# Varying an antibody against pyridoxamine 5'-phosphate oxidase

An arginine on a loop of this Actinomycetes pyridoxamine 5'-phosphate oxidase stood out in the binding site, ringed by aromatic side chains and backbone hydrogen bonds from the starting antibody Fv. All structures and binding changes here were computed from modelled interfaces, not measured.

Target sequence: MTSDHPHPAEQDPTSALADTARAIIDANRYLALGTADRTGSPWTTPVFFAHHEYRDFLWISAPGAAHSRNIAERAEVSAVVFDSGVAPGTGQAVYMAASAAEETDLDRWLALYPGAPERGGRTFPAEQVRPPAPYRLYRARVTQHWTLCPRDPGTACAPHGLAGDHRVRVAPI

Starting Fv: VH: QVQLVQSGAEVKKPGASVKVSCKASGYTFTNYNMHWVRQAPGQGLEYMGWINPDNGNTNYAQKFQGRVTMTRDTSISTVYMEVRRLRSDDTAVYYCATPPHFLGVWGQGTLVTVSS VL: DIVMTQSPSSLSASVGDRVTITCRASQNIIVNLHWYQHEPGKAPKLLIYAVFFLKGGVTSRFSGSGSGTDFTLTISTLQPEDFATYYCLQSRGYVFTFGGGTKVDIK

Folding the sequences together gives this model.
Amino acid sequence: MTSDHPHPAEQDPTSALADTARAIIDANRYLALGTADRTGSPWTTPVFFAHHEYRDFLWISAPGAAHSRNIAERAEVSAVVFDSGVAPGTGQAVYMAASAAEETDLDRWLALYPGAPERGGRTFPAEQVRPPAPYRLYRARVTQHWTLCPRDPGTACAPHGLAGDHRVRVAPI
Amino acid sequence: QVQLVQSGAEVKKPGASVKVSCKASGYTFTNYNMHWVRQAPGQGLEYMGWINPDNGNTNYAQKFQGRVTMTRDTSISTVYMEVRRLRSDDTAVYYCATPPHFLGVWGQGTLVTVSS
Amino acid sequence: DIVMTQSPSSLSASVGDRVTITCRASQNIIVNLHWYQHEPGKAPKLLIYAVFFLKGGVTSRFSGSGSGTDFTLTISTLQPEDFATYYCLQSRGYVFTFGGGTKVDIK
Repeated sequence: MTSDHPHPAEQDPTSALADTARAIIDANRYLALGTADRTGSPWTTPVFFAHHEYRDFLWISAPGAAHSRNIAERAEVSAVVFDSGVAPGTGQAVYMAASAAEETDLDRWLALYPGAPERGGRTFPAEQVRPPAPYRLYRARVTQHWTLCPRDPGTACAPHGLAGDHRVRVAPI
Repeated sequence: QVQLVQSGAEVKKPGASVKVSCKASGYTFTNYNMHWVRQAPGQGLEYMGWINPDNGNTNYAQKFQGRVTMTRDTSISTVYMEVRRLRSDDTAVYYCATPPHFLGVWGQGTLVTVSS
Repeated sequence: DIVMTQSPSSLSASVGDRVTITCRASQNIIVNLHWYQHEPGKAPKLLIYAVFFLKGGVTSRFSGSGSGTDFTLTISTLQPEDFATYYCLQSRGYVFTFGGGTKVDIK
């Protein structure tokens, strides 16, 4: 489905799904980043992320890395944040479509990485994320968030009346 | 810091070939594809194709298939773009360009004039 | 190759005007759309990349929007240095392609 709008049950304006998405993003330190080269060949890699308002996601990587080379030529990416340690059947995830590129406005964006100190990420001074240093800052601007619609196994979900697992568009975060 | 420096202007007759060089500096040459763009007098920008300097793979815009060849020499961080069987409408300024930011870094341009 | 249809091909505007320029792609390019400013005798200058990202050093009077097949460049308050030709570029296909250009002239 390529819809620009939520499922029919989006009439609930409480953004309970948005609250769920924020909680999942805040509870995790890595996202799985999906990129593709110019021929469409996919590549997936974890990156330690920070974010601004759940819309701009930041990470640091070498420009020679596969995902960085893909992004240099093709902006569309996908991302997933999830906790793989939860009990089977209780999984939740935030799925994101985004536009990504190397970020060179370090004055505006670098201080946001790596996020809150308790997450344990490394701080980089600006000279380590510009030429000739081996690392760069990357930013993805999310165009759409989704999460799995919560439901009891074998029953239809309350918000949408759907009995199977499905992704739902999250109201603007 | 990233720089692309192109070879100088050329004057050619119809039917000849021209080979323009583009020397890269300030980054790891094999990290980024090199792209070529031209602009004929009074015309818009026209994309020609790209070469992956790591493996030598190329893709050319349909209009240029069969007439354009791109090669590279990694030992001197240089890409070459050759147009064969030149016609008067190949008169243009030819640019190389590279990431970051897609076509974010440009060479200075090379004027190729094709006249009898 | 993906065809980019840019409109208008030219426009006249005064300093201070809000200007919009559009590009339409022949197929879904998602967010792989970039905007360039070009003056005769100079290399093209990247303004906005991947629809939303402003190139460093470019004034925030420029902004981009859109996704899929329809994209817009906006100049919020036209300045004397903004009179130039503007091009969109798509990077989704095996090769890139430019739109036909929009010349912005002083009225």

Numbering is sequential along each chain. HC and LC mark the antibody's heavy and light chains, and residues without a prefix belong to the target, including that arginine, Arg38. Each variant was compared with the baseline, the best design up to that point.

## 1. HC N33Q

HC Asn33, in CDR-H1, rested against Glu73 on a target helix. With glutamine there, the variant scored level with the baseline and was not kept. The longer amide found no stable partner, and HC His35 lost its hydrogen bond to Glu73. New backbone hydrogen bonds from LC Phe52 to Arg139 and LC Gly56 to Thr104 may have compensated.

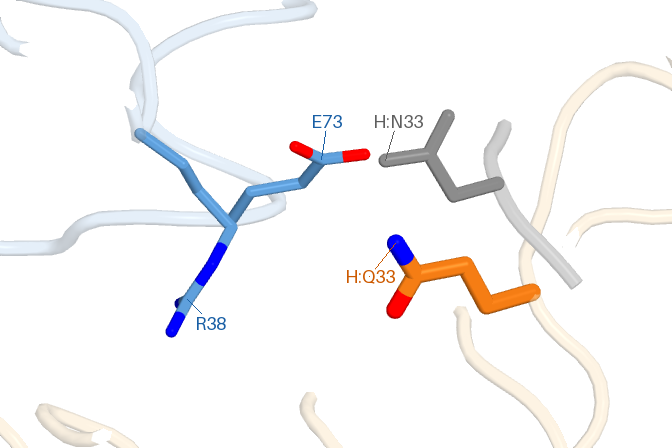
HC N33Q with target Arg38 and Glu73, showing the old side chain in gray, the new in orange and target residues in blue. Throughout, dashed lines are the polar contacts of just the one model drawn; the text follows the consensus of the predictions, so the two can differ.

## 2. HC P100V and LC F52L

HC Pro100, in CDR-H3, grazed Glu102, while LC Phe52, in CDR-L2, lay against the strand residues Ser99, Arg141 and Thr143. The modelled interface deteriorated sharply, and the antibody could not be placed reliably. Losing proline's rigidity or the flat aromatic face could each have been responsible.

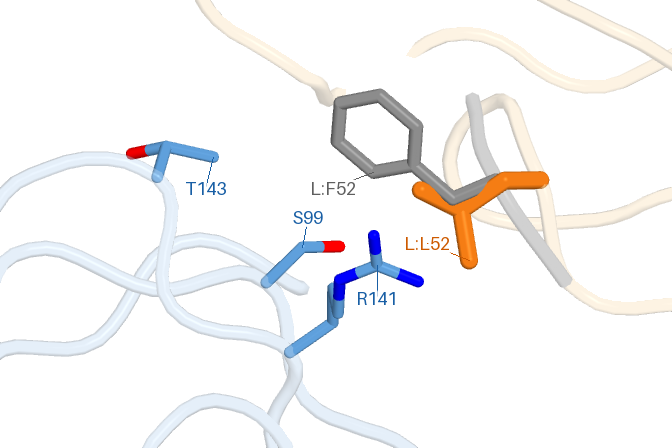
LC F52L with target Ser99, Arg141 and Thr143.

## 3. HC F102R

The ring of HC Phe102, in CDR-H3, covered Ala72, Glu73, Arg74 and Ala75. Arginine was predicted to impair binding severely, and the complex had no dependable arrangement. Although Glu73 offered an opposite charge, this snug position probably suited a nonpolar ring better than a flexible cation.

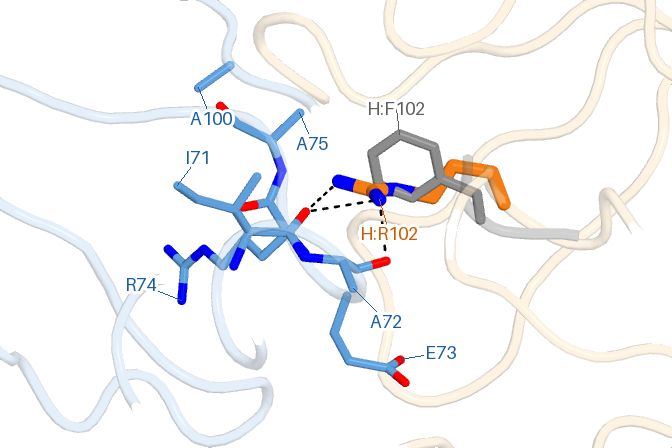
HC F102R with target Ala72, Glu73, Arg74 and Ala75.

## 4. LC A50L and LC V95I

LC Ala50, in CDR-L2, made a backbone hydrogen bond to Ser99, and LC Val95, in CDR-L3, only brushed Arg38. This variant scored far below the baseline, with its placement uncertain. Both replacements added bulk, so crowding at either site was plausible.

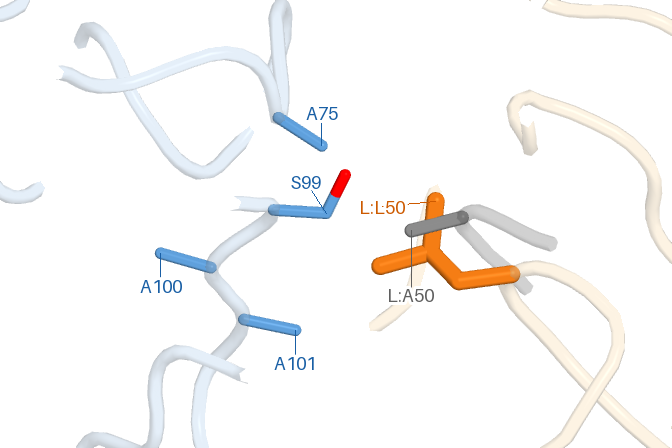
LC A50L with target Ala75, Ser99, Ala100 and Ala101.

## 5. HC P99L and LC Y94H

HC Pro99, in CDR-H3, sat against Ala72 and Glu73, while LC Tyr94, in CDR-L3, leaned on Arg38 and Thr39. The pair was expected to reduce affinity greatly, and no trustworthy complex emerged. Leucine may have loosened the loop, or the smaller histidine may have covered the arginine poorly.

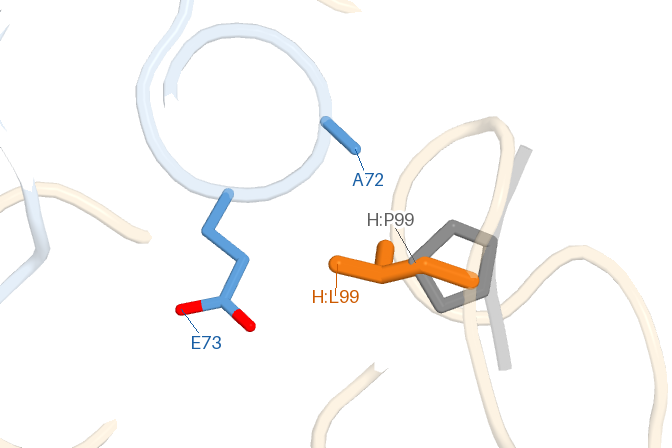
HC P99L with target Ala72 and Glu73.

## 6. HC N31E and LC S91Q

HC Asn31, in CDR-H1, lightly touched Pro63, Gly64 and Arg69. LC Ser91, in CDR-L3, formed a backbone hydrogen bond to Arg38. The modelled interface deteriorated badly, leaving no reliable contacts to inspect. Both side chains grew longer, and their effects could not be separated.

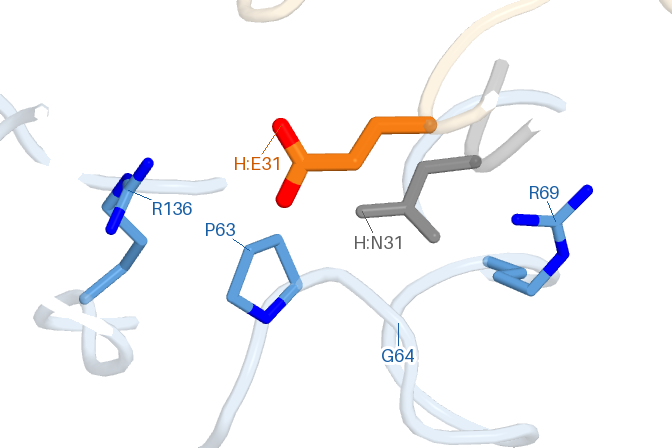
HC N31E with target Pro63, Gly64, Arg69 and Arg136.

## 7. LC S91D

Here LC Ser91, with its backbone bond to Arg38, was replaced alone. Aspartate scored far below the baseline and gave no convincing binding geometry. A nearby arginine evidently did not guarantee a useful salt bridge. Together with the glutamine variant, this suggested little room for anything larger than serine.

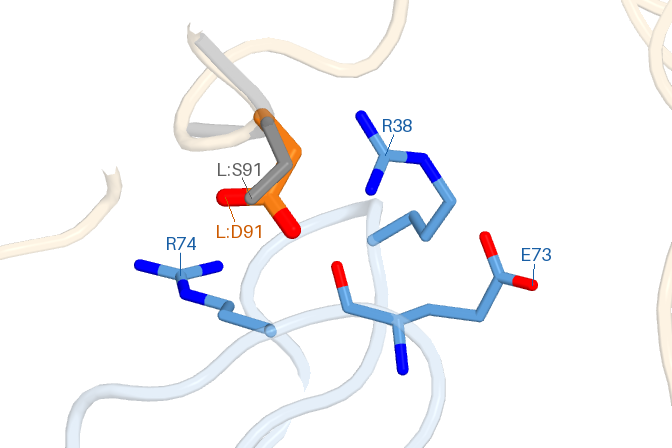
LC S91D laid onto the earlier design's pose, with target Arg38, Glu73 and Arg74.

## 8. HC F102Y

This replacement added just a hydroxyl to HC Phe102, the ring covering Ala72 through Ala75. It was predicted to impair binding drastically, and the antibody's position became uncertain. Tyrosine and arginine both have longer reach and polar tips, so the site probably lacked space or bonding partners for such groups.

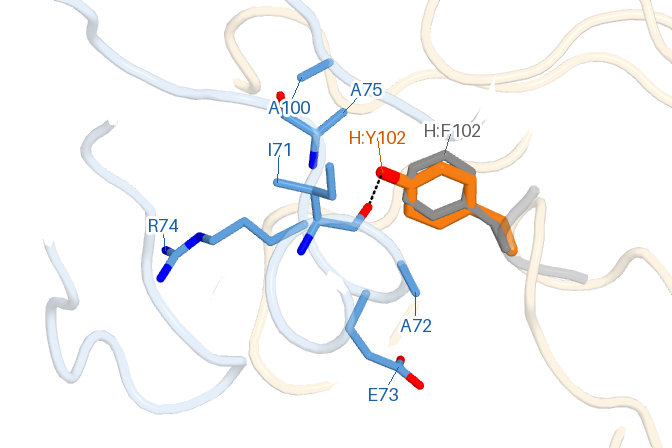
HC F102Y with target Ala72, Glu73, Arg74 and Ala75.

## 9. LC Y49D

LC Tyr49, a framework residue, contacted Ala101 and hydrogen-bonded to the backbone of Glu102. Aspartate was expected to reduce affinity steeply, and the model settled on no credible complex. The short acid probably could not reach these partners, and it brought negative charge toward Glu102 and Glu103.

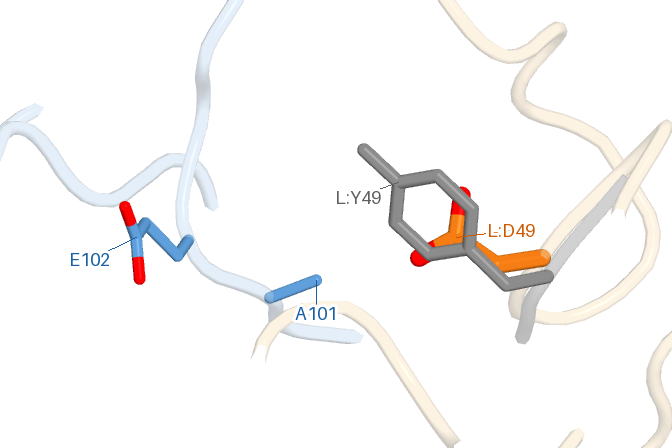
LC Y49D laid onto the earlier design's pose, with target Ala101 and Glu102.

## 10. LC V31Y

LC Val31, in CDR-L1, nestled against Ala75, Glu76 and Ser99. Tyrosine left predicted binding essentially unchanged, so the starting design remained the baseline. The ring lay on Ser99 and Thr143 and hydrogen-bonded to the latter, but gave up Ala75 and Glu76. Elsewhere, LC Phe96 met Glu73 and HC His101 left Thr104. Gains and losses apparently balanced.

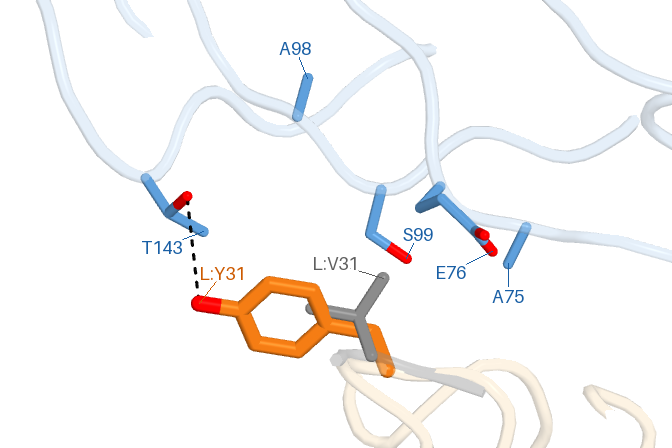
LC V31Y with target Ala75, Glu76, Ser99 and Thr143.

## 11. LC V31F and LC F96T

LC Val31, touching Ala75, Glu76 and Ser99, was replaced together with LC Phe96, which lay against Arg38 from CDR-L3. The modelled interface improved, and this variant became the baseline.

LC Phe31 covered Ser99 and Thr143, while LC Thr96 hydrogen-bonded to Arg38. Some packing disappeared: HC Trp50 with Arg38, HC His101 with Thr104 and HC Phe102 with Ala72. A small hydroxyl side chain may have suited the arginine better than a ring, or phenylalanine may have fitted the strands well. Neither replacement was tested alone.

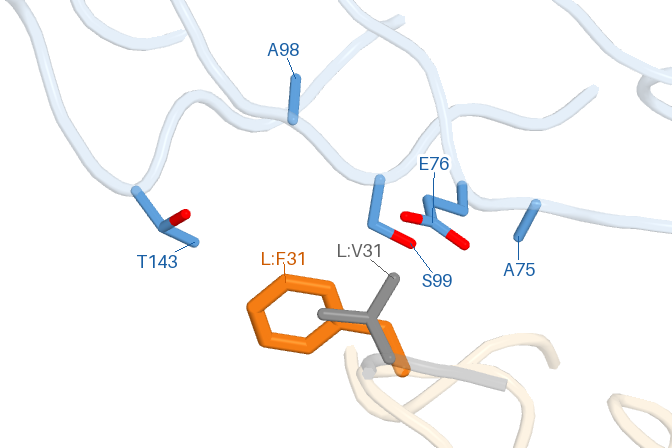
LC V31F with target Ala75, Glu76, Ser99 and Thr143.

## 12. HC P100H and LC F31V

HC Pro100 skimmed Ala72 and Glu102, and LC Phe31, here returned to valine, covered Ser99 and Thr143. The variant scored far below the new baseline. HC His100 held no lasting contact, while LC Val31 regained its original partners and HC His101 met Thr104 again. Proline may have been shaping CDR-H3, although the loss of the aromatic ring could also have contributed.

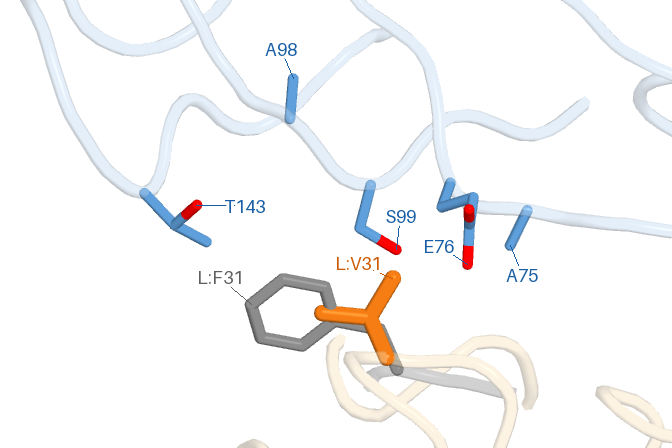
LC F31V with target Ala75, Glu76, Ser99 and Thr143.

## 13. HC N31D

HC Asn31 had only glancing contact with Pro63, Gly64 and Arg69. Aspartate was expected to enhance affinity and was carried into the baseline.

HC Asp31 settled against Pro63 and Gly64 and made a backbone hydrogen bond to Arg69. HC Tyr32 gained contact with Pro63 and a hydrogen bond to Glu102, and HC Val2 reached Pro131, although HC Asp54 lost its salt bridge to Arg69. A negative charge near that arginine, with no added bulk, may have seated CDR-H1 more closely. The earlier glutamate was longer and came with LC S91Q, so it was no clean test of charge.

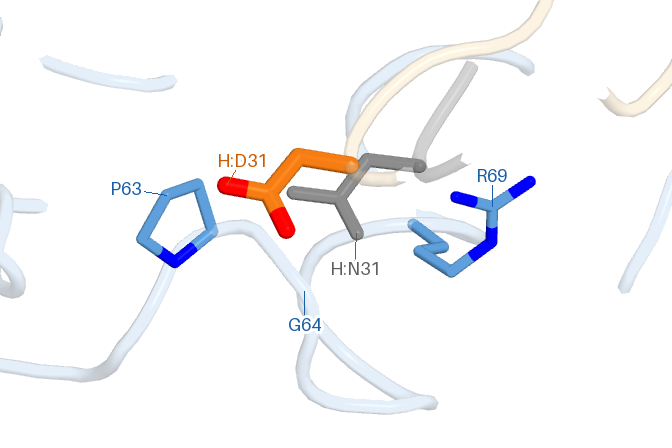
HC N31D with target Pro63, Gly64 and Arg69.

## 14. HC G26V and HC P100G

HC Gly26, in CDR-H1, lay at the fringe of Pro131 and Pro132, and HC Pro100 now rested on Glu102. These replacements were predicted to impair binding greatly.

HC Val26 remained peripheral, and HC Gly100 had no stable contact. Hydrogen bonds from HC Asn33 to Arg69 and HC His35 to Glu73 vanished, as did HC Tyr32's contact with Ala72, despite light-chain gains at Glu76 and Thr104. Glycine may have made CDR-H3 too flexible, or valine may have strained CDR-H1.

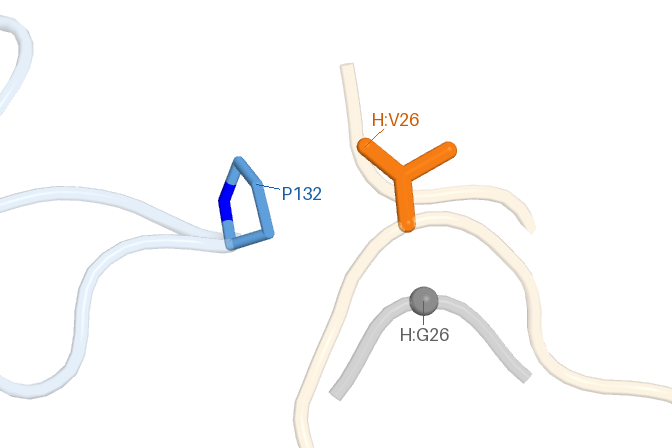
HC G26V with target Pro132.

## 15. LC A50Y

LC Ala50 by now made only slight contact with Ala75 and Ser99. With tyrosine, the modelled interface deteriorated, and the baseline stood. The ring reached Ala75 and Ala101, but LC Asn32 lost its hydrogen bond to the Ala75 backbone and LC Arg92 stopped packing against Arg74. Bulk probably displaced these neighbours, which would also fit the leucine variant.

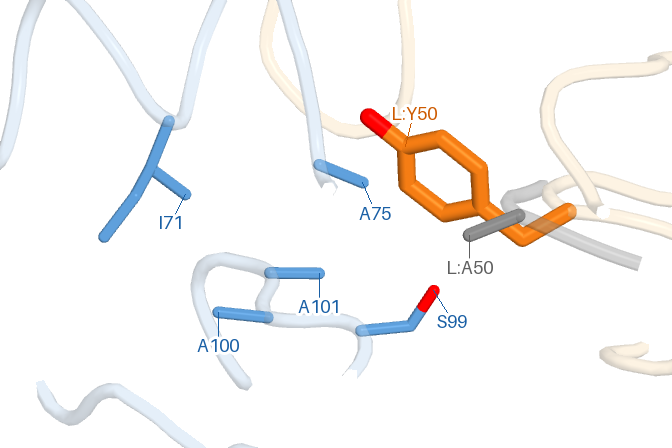
LC A50Y with target Ala75, Ser99 and Ala101.

## What the target wants

The best design, variant 13, carried HC N31D, LC V31F and LC F96T. It scored far above the starting antibody, and its interface was predicted with confidence.

Final Fv: VH: QVQLVQSGAEVKKPGASVKVSCKASGYTFTDYNMHWVRQAPGQGLEYMGWINPDNGNTNYAQKFQGRVTMTRDTSISTVYMEVRRLRSDDTAVYYCATPPHFLGVWGQGTLVTVSS VL: DIVMTQSPSSLSASVGDRVTITCRASQNIIFNLHWYQHEPGKAPKLLIYAVFFLKGGVTSRFSGSGSGTDFTLTISTLQPEDFATYYCLQSRGYVTTFGGGTKVDIK

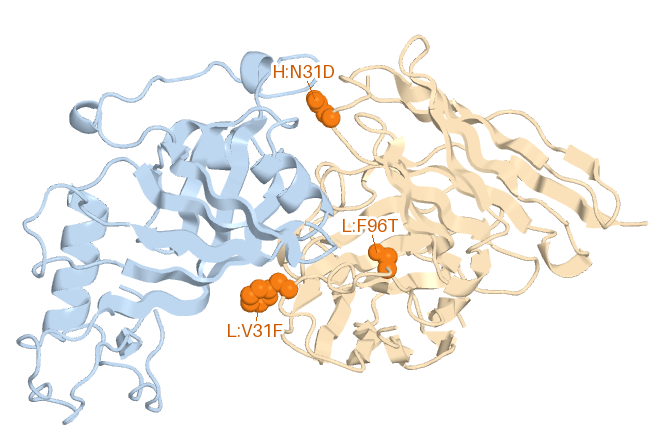
The final complex, with the target in pale blue, the antibody in pale orange and side chains that differ from the start as orange spheres.

Around Arg38, the predictions favored a small LC Ser91, the backbone bond from LC Gly93, aromatic LC Tyr94 and hydrogen-bonding LC Thr96. Along the strands, they favored rings: LC Phe31 on Ser99 and Thr143, LC Tyr49 on Ala101, and LC Phe52 and Phe53 against Arg141. The support for LC Phe31 and Thr96 was joint. Nearby, LC Asn32 bonded to the Ala75 backbone and LC Arg92 paired with Glu76.

At the helix, the predictions favored a short acid at HC 31 near Arg69 and phenylalanine at HC 102 against Glu73, with HC Asn33 and His35 supplying hydrogen bonds. HC Pro99 and Pro100 also appeared worth keeping, although they were only ever replaced alongside other residues.

The models argued against bulk at LC 50 and LC 91, an acid at LC 49 and polar tips at HC 102. A new contact did not by itself improve predicted binding, particularly when neighbouring residues lost theirs.